User: The target is a bacterial glutaredoxin domain-containing protein, possibly just one domain of it, and the binder is a nanobody.

Target sequence: MAAKVEIYGTSFCRHCLAARQLLDARQIDYTEYLIDLMPLERAEMLRRCGRKKVPQILINNLAIGGDEDLMALDATGELDRLLSQS

Starting nanobody: QVQLVESGGGSVQAGGSLRLSCAASGTTSLIDTMGWFRQAPGKEREGVAALFVKSGKTYYADSVKGRFTVSLDNAKNTVYLQMNSLKPEDTALYYCAALVDLGLSGSAGGGEVYWGQGTQVTVSA

Here is the predicted structure of the unmutated complex.
Amino acid sequence: MAAKVEIYGTSFCRHCLAARQLLDARQIDYTEYLIDLMPLERAEMLRRCGRKKVPQILINNLAIGGDEDLMALDATGELDRLLSQS
Amino acid sequence: QVQLVESGGGSVQAGGSLRLSCAASGTTSLIDTMGWFRQAPGKEREGVAALFVKSGKTYYADSVKGRFTVSLDNAKNTVYLQMNSLKPEDTALYYCAALVDLGLSGSAGGGEVYWGQGTQVTVSA
């Protein structure tokens, strides 16, 4: 089974763009929720991630942080480990 | 650099329709996202609709879903907002916006947002 990857973001967020670009370059499928247009998803992001700032990224329901955290996981090889099994 | 020019605003009675246009020029091949925001007097600017250029996916604020449609003509680098069943509460200055992909080098999050000057929409009761 492929890893479940989700992004909470807003429509015009530069950091959200950075996260999408990394995932796209790695050909990773993801679901995106836009909390600036979808107020119920803002509440769900807070519940799942404990944070109010976007982006918030989850891999197999584990909140891993934002775009900078994703980049750090990619640089160390940990992203591959998180994506490979659940 | 990207320049955005809105047009199509005007006055209409409640229940009417208007179509806004936003023509983009400059380095338009780098545009990742286009969309519409609005600001009514005494209120904060709010998002209305967004279109992700690569995927073609569209998103709408709950207050306009089902009444407004955002679309893109890639050949003309023009995004449209079709506004149907207009209500007095839709009265606002409507802005086009574009998120331009500047790459990740230097990393302020990979992009820059450009704004148009706005076009007025007035809906009479």

What is the site like?

Advisor: It spans a loop carrying Ser11 and Phe12, a helix with Arg14, Leu17, Arg20 and Gln21, a strand with Glu32 and Leu34, and nearby Met38. Numbering is sequential along each chain, not by an antibody scheme. The structures are models, so every effect on binding is a prediction.

User: What does D32Y+T33E+Y59F do? The starting nanobody has no reliable pose, so its old contacts are unknown.

Advisor: Predicted binding is improved, making this the working design. In CDR1, Tyr32 packs on target Leu17, while Glu33 lies against target Ser11 and Phe12, hydrogen-bonds to the Phe12 backbone and forms a salt bridge with Arg20. In CDR2, Phe59 meets target Leu34. The mutations arrive together, so none gets sole credit.

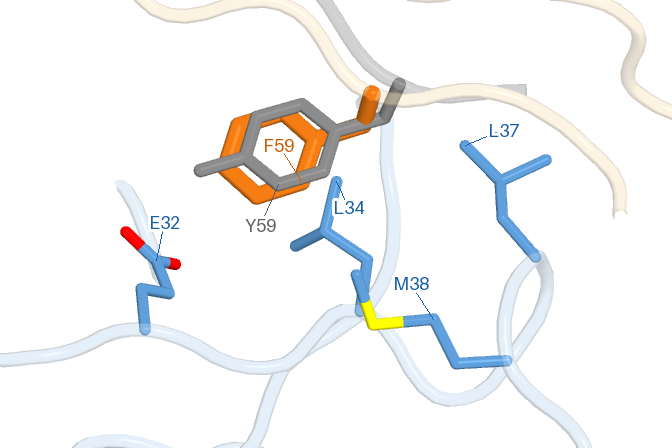
Y59F near target Glu32, Leu34 and Met38, with the old side chain gray, the new one orange and target residues blue. These views use one predicted model apiece and draw its polar contacts as dashes; the description keeps to bonds found in a majority of the models.

User: What about E33T+L104P? Glu33 holds the target's Phe12 loop and Arg20, while Leu104 in CDR3 has no consistent contact.

Advisor: Computed binding goes down sharply, and no dependable pose remains. Threonine is shorter and uncharged, so it probably cannot replace those bonds, though proline may also distort CDR3.

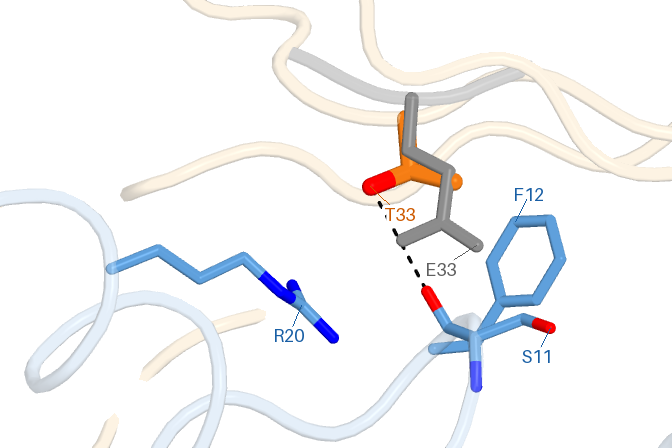
E33T beside target Ser11, Phe12 and Arg20.

User: And Y32D+E33I+F52R? Tyr32 touches target Leu17, Glu33 the Phe12 loop and Arg20, and CDR2's Phe52 target Arg20, Glu32 and Leu34.

Advisor: The set is computed to be unfavorable. Asp32 pairs with target Arg20, and Ile33 keeps the loop packing without the hydrogen bond. Arg52 pairs with target Glu32 but sits against the like-charged Arg20. The new salt bridges apparently fail to offset that repulsion and the lost contacts.

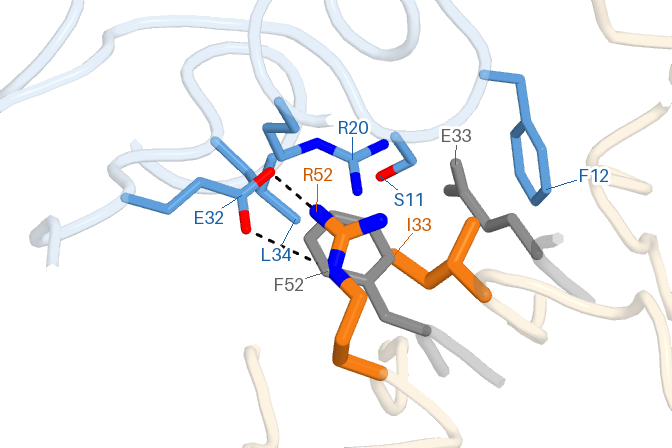
E33I and F52R among target Phe12, Arg20, Glu32 and Leu34.

User: Y32S+E33K replaces the ring on target Leu17 and the acid by Arg20. What happens?

Advisor: The modelled interaction gets much weaker, with no settled pose. Serine offers little nonpolar surface, and lysine would bring positive charge toward target Arg20. Either could be responsible.

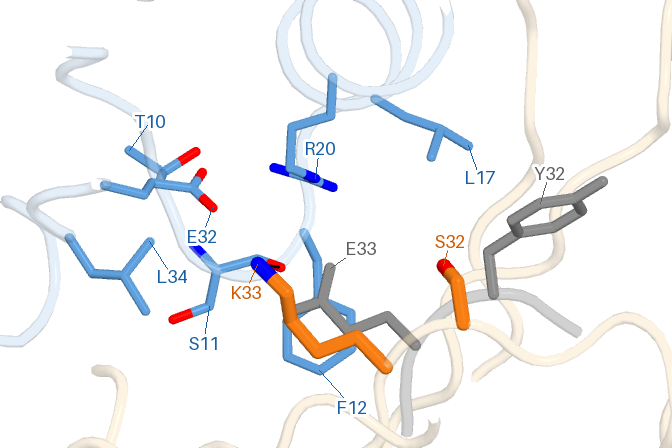
E33K and Y32S near target Phe12, Leu17 and Arg20.

User: How does F52W+D101L+E112Y fare? Phe52 lies on target Arg20, Glu32 and Leu34. In CDR3, Asp101 hydrogen-bonds to target Gln21 and Glu112 grazes Arg14.

Advisor: It is predicted to be very harmful, leaving the placement uncertain. Tryptophan may be too bulky there and leucine cannot make the hydrogen bond, but the effects can't be separated.

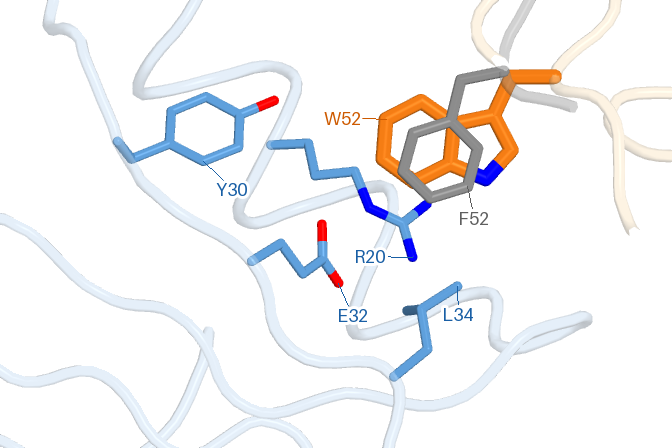
F52W beside target Arg20, Glu32 and Leu34.

User: Consider G35S+F59W. Gly35 in CDR1 just brushes target Phe12, and Phe59 rests on target Leu34.

Advisor: Predicted binding is greatly reduced, and the model finds no convincing arrangement. Both residues grow, so crowding at either position is plausible.

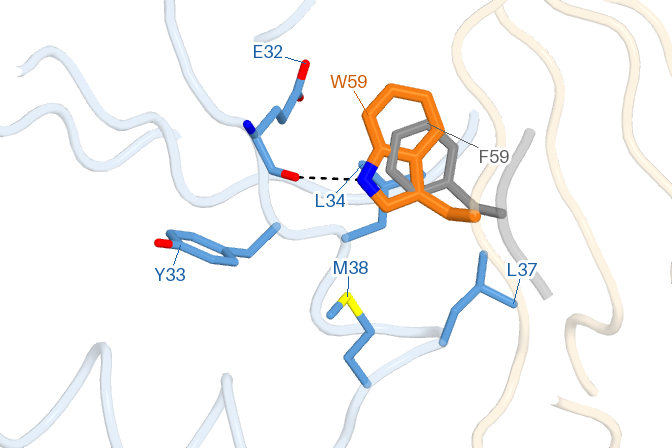
F59W near target Glu32, Leu34 and Met38.

User: What does E33S do alone, given Glu33's contacts with target Ser11, Phe12 and Arg20?

Advisor: Computed binding goes far down, and the pose becomes unreliable. This isolates binder position 33 as important. Serine is probably too short to pack on the loop and reach its backbone, and it has no charge.

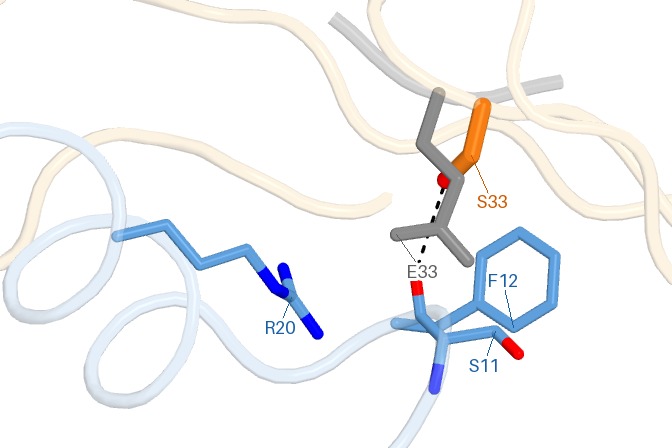
E33S beside target Ser11, Phe12 and Arg20.

User: And G35V, at the glycine that skims target Phe12?

Advisor: It is computed to be strongly unfavorable, with no trustworthy pose. Glycine's lack of a side chain may leave room for the target's ring, which valine would crowd.

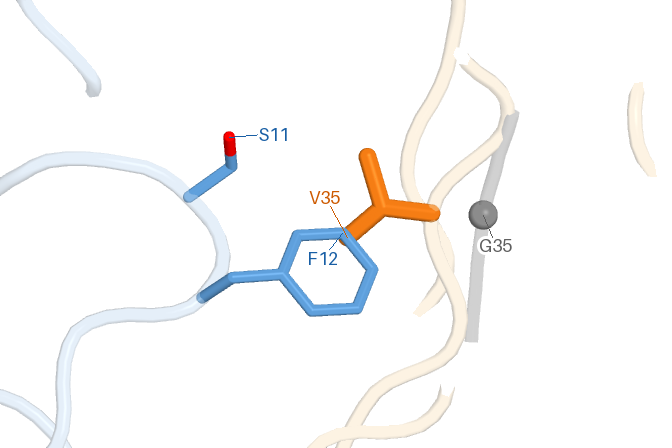
G35V laid onto the earlier design's pose, near target Ser11 and Phe12.

User: What about F52Y+L99V? Phe52 covers target Arg20, Glu32 and Leu34, and CDR3's Leu99 touches target Phe12 and Leu17.

Advisor: Predicted binding is sharply reduced, and the nanobody has no clear placement. The added hydroxyl may fit poorly, or valine's branching near the backbone may disturb CDR3. Neither is tested alone.

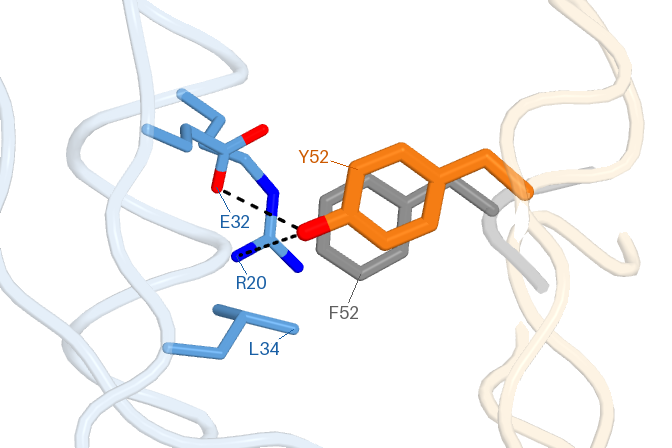
F52Y beside target Arg20, Glu32 and Leu34.

User: G35L puts leucine at that glycine by target Phe12. How does it do?

Advisor: The modelled interaction gets weaker. Leu35 packs on target Ser11 and Phe12, and Phe59 gains target Glu32, but Leu99 leaves target Leu17 and Asp101 loses its bond to Gln21. The extra bulk seems to shift the binder. The contacts don't explain why leucine keeps a pose when valine doesn't.

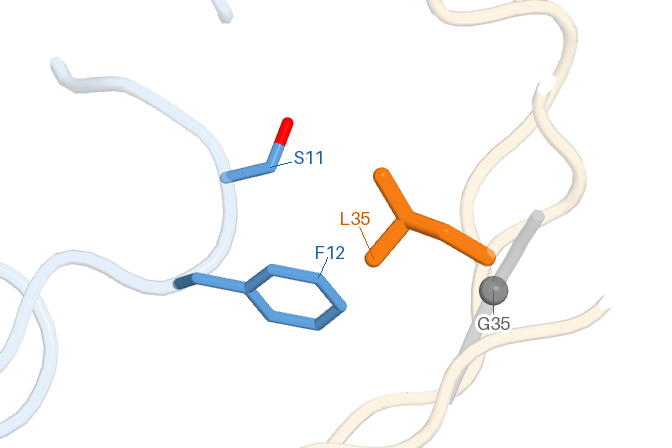
G35L beside target Ser11 and Phe12.

User: What if F59Y restores the original tyrosine, where Phe59 meets target Leu34?

Advisor: Predicted binding is essentially unchanged, and the working design keeps Phe59. Tyr59 touches target Leu34 and Met38, so either ring seems to serve. That suggests the earlier gain comes mainly from the CDR1 mutations.

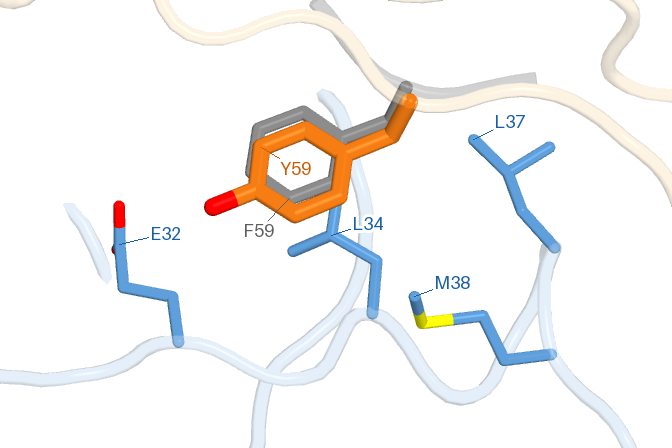
F59Y near target Leu34 and Met38.

User: And F59M+A108R+E112Q? Phe59 sits on target Leu34. CDR3's Ala108 lightly touches target Arg14, His15 and Glu68, and Glu112 grazes Arg14.

Advisor: Computed binding goes down. Met59 reaches target Glu32, Leu34 and Met38, Arg108 forms a salt bridge with target Glu68, and Gln112 still grazes Arg14. Binder Asp62 also gains a backbone-to-backbone hydrogen bond with target Leu37. These added contacts don't account for the loss.

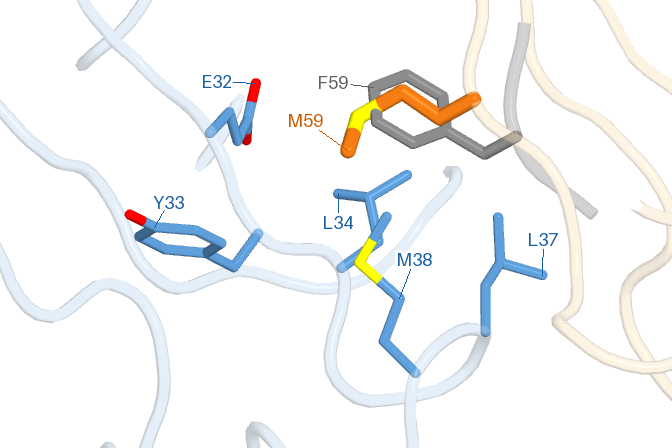
F59M near target Glu32, Leu34 and Met38.

User: What does F52M do to the ring's spot on target Arg20, Glu32 and Leu34?

Advisor: It is predicted to be helpful and joins the working design. Met52 keeps target Arg20 and Leu34, while Phe59 picks up target Glu32. A flexible nonpolar chain probably fits between the arginine's stem and the leucine better than a rigid ring.

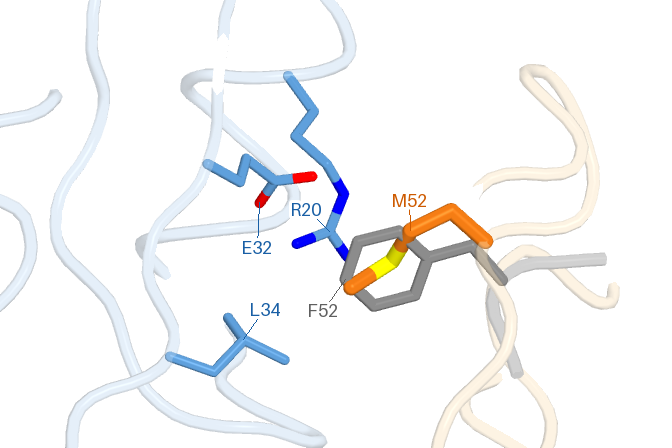
F52M beside target Arg20, Glu32 and Leu34.

User: How about S55N, at a CDR2 serine with no lasting target contact?

Advisor: It is predicted to be harmless but no real gain, so Ser55 stays. Asn55 only brushes target Tyr30, probably too peripheral a contact to matter.

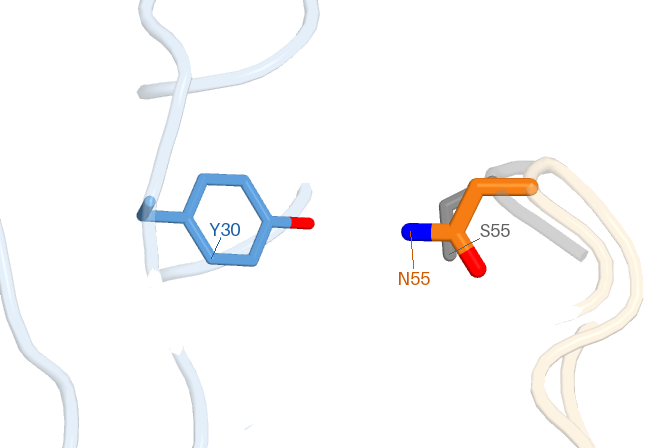
S55N near target Tyr30.

User: What happens with L99G+D101N? Leu99 packs on target Phe12 and Leu17, and Asp101 bonds to target Gln21.

Advisor: The modelled interaction gets stronger, and both enter the working design. Gly99 hardly touches target Phe12, and Asn101 lies on Leu17. Binder Tyr32 now reaches target Phe12 and Phe59 reaches Met38, while Glu33 loses its salt bridge to Arg20. Removing leucine may let the tyrosine close in, and neutral asparagine may suit Leu17 better, but their shares are unknown.

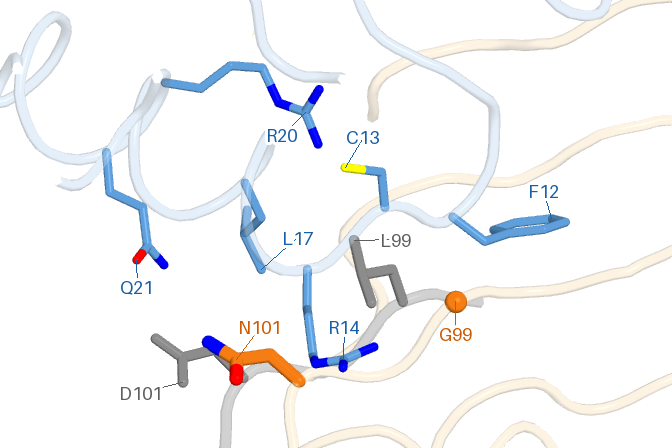
L99G and D101N near target Phe12, Leu17 and Gln21.

User: And Y32E+E33S+G106D? Tyr32 covers target Phe12 and Leu17, Glu33 holds the Phe12 loop, and CDR3's Gly106 skims target Arg14.

Advisor: This is computed to be highly unfavorable, with no well-defined pose. E33S alone does the same in an earlier design and may suffice here. Replacing the ring with a charge beside nonpolar residues could add to it.

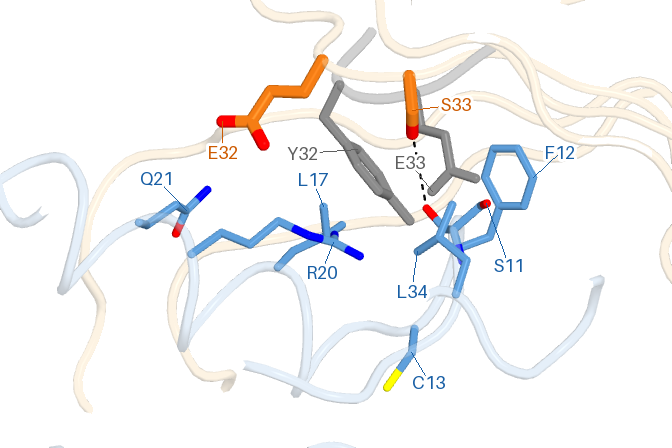
E33S and Y32E near target Phe12, Leu17 and Arg20.

User: What about A98F+G99A, where both CDR3 residues lightly touch target Phe12?

Advisor: Predicted binding is reduced. Phe98 finds no steady contact, and Ala99 packs on target Phe12 while Tyr32 loses it. Even a methyl group may compete with the tyrosine, though Phe98 could also shift the loop.

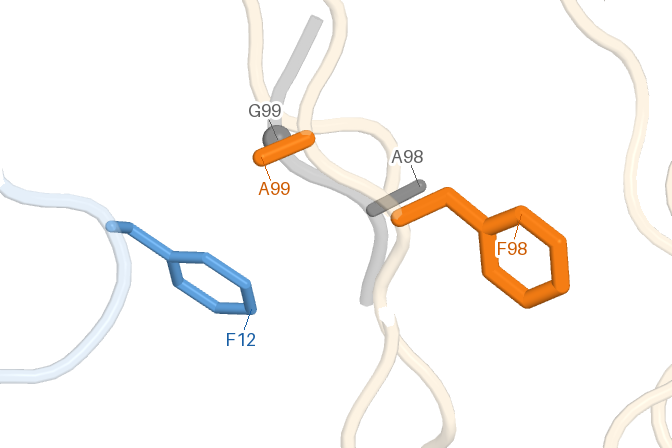
G99A and A98F beside target Phe12.

User: How does G35M+M52D+F59L fare? Gly35 brushes target Phe12, Met52 touches target Arg20 and Leu34, and Phe59 covers target Glu32, Leu34 and Met38.

Advisor: Computed binding goes down steeply, and no credible pose emerges. Met35 may crowd target Phe12, Asp52 trades nonpolar packing for charge near target Glu32, and Leu59 offers less surface. Any of these could contribute.

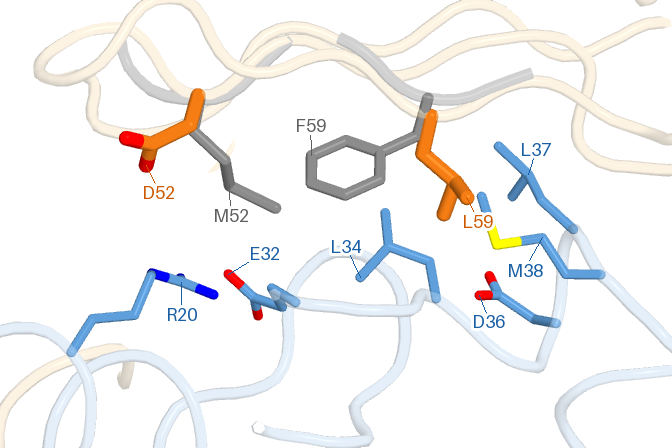
F59L and M52D laid onto the earlier design's pose, near target Arg20, Glu32, Leu34 and Met38.

User: Which design is best overall?

Advisor: The one carrying D32Y+T33E+F52M+Y59F+L99G+D101N. Its predicted binding is greatly improved over the start, with moderate confidence in the interface.

Final nanobody: QVQLVESGGGSVQAGGSLRLSCAASGTTSLIYEMGWFRQAPGKEREGVAALMVKSGKTFYADSVKGRFTVSLDNAKNTVYLQMNSLKPEDTALYYCAAGVNLGLSGSAGGGEVYWGQGTQVTVSA

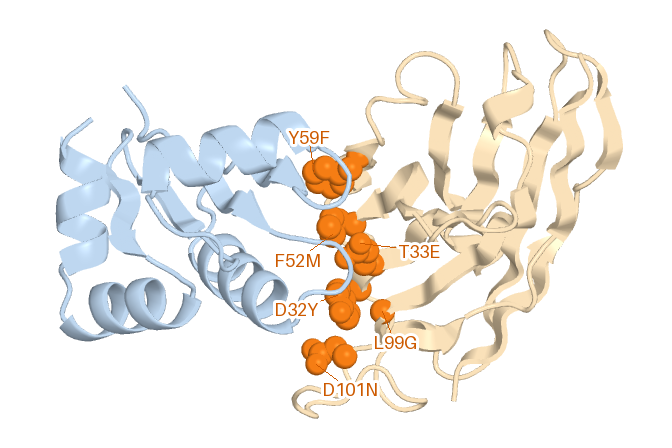
The final complex, with the target pale blue, the binder pale orange and side chains that differ from the start as orange spheres.

User: What does this target want from a binder?

Advisor: The predictions favor surrounding target Phe12, here with binder Tyr32, Glu33, Phe37, Ala97 and Val113. Position 32 suits an aromatic ring spanning target Phe12 and Leu17, with neutral Asn101 also on Leu17. Position 33 suits glutamate, which packs on the loop and bonds to its backbone, although its salt bridge appears dispensable. Glycine at 35 and 99 seems to leave useful room.

Around target Leu34, they favor flexible, nonpolar methionine at binder position 52 and phenylalanine at 59, where tyrosine does about as well in an earlier design. Binder Lys57 and Ser105 add hydrogen bonds to the target's Tyr30 backbone and Arg14, respectively, though neither is tested.

The predictions argue against serine at 33 and added bulk at 35. Less directly, since these come in combinations, they disfavor losing the ring at 32, positive charge near target Arg20, and larger or charged residues at 52. Extra salt bridges are no guarantee of better predicted binding.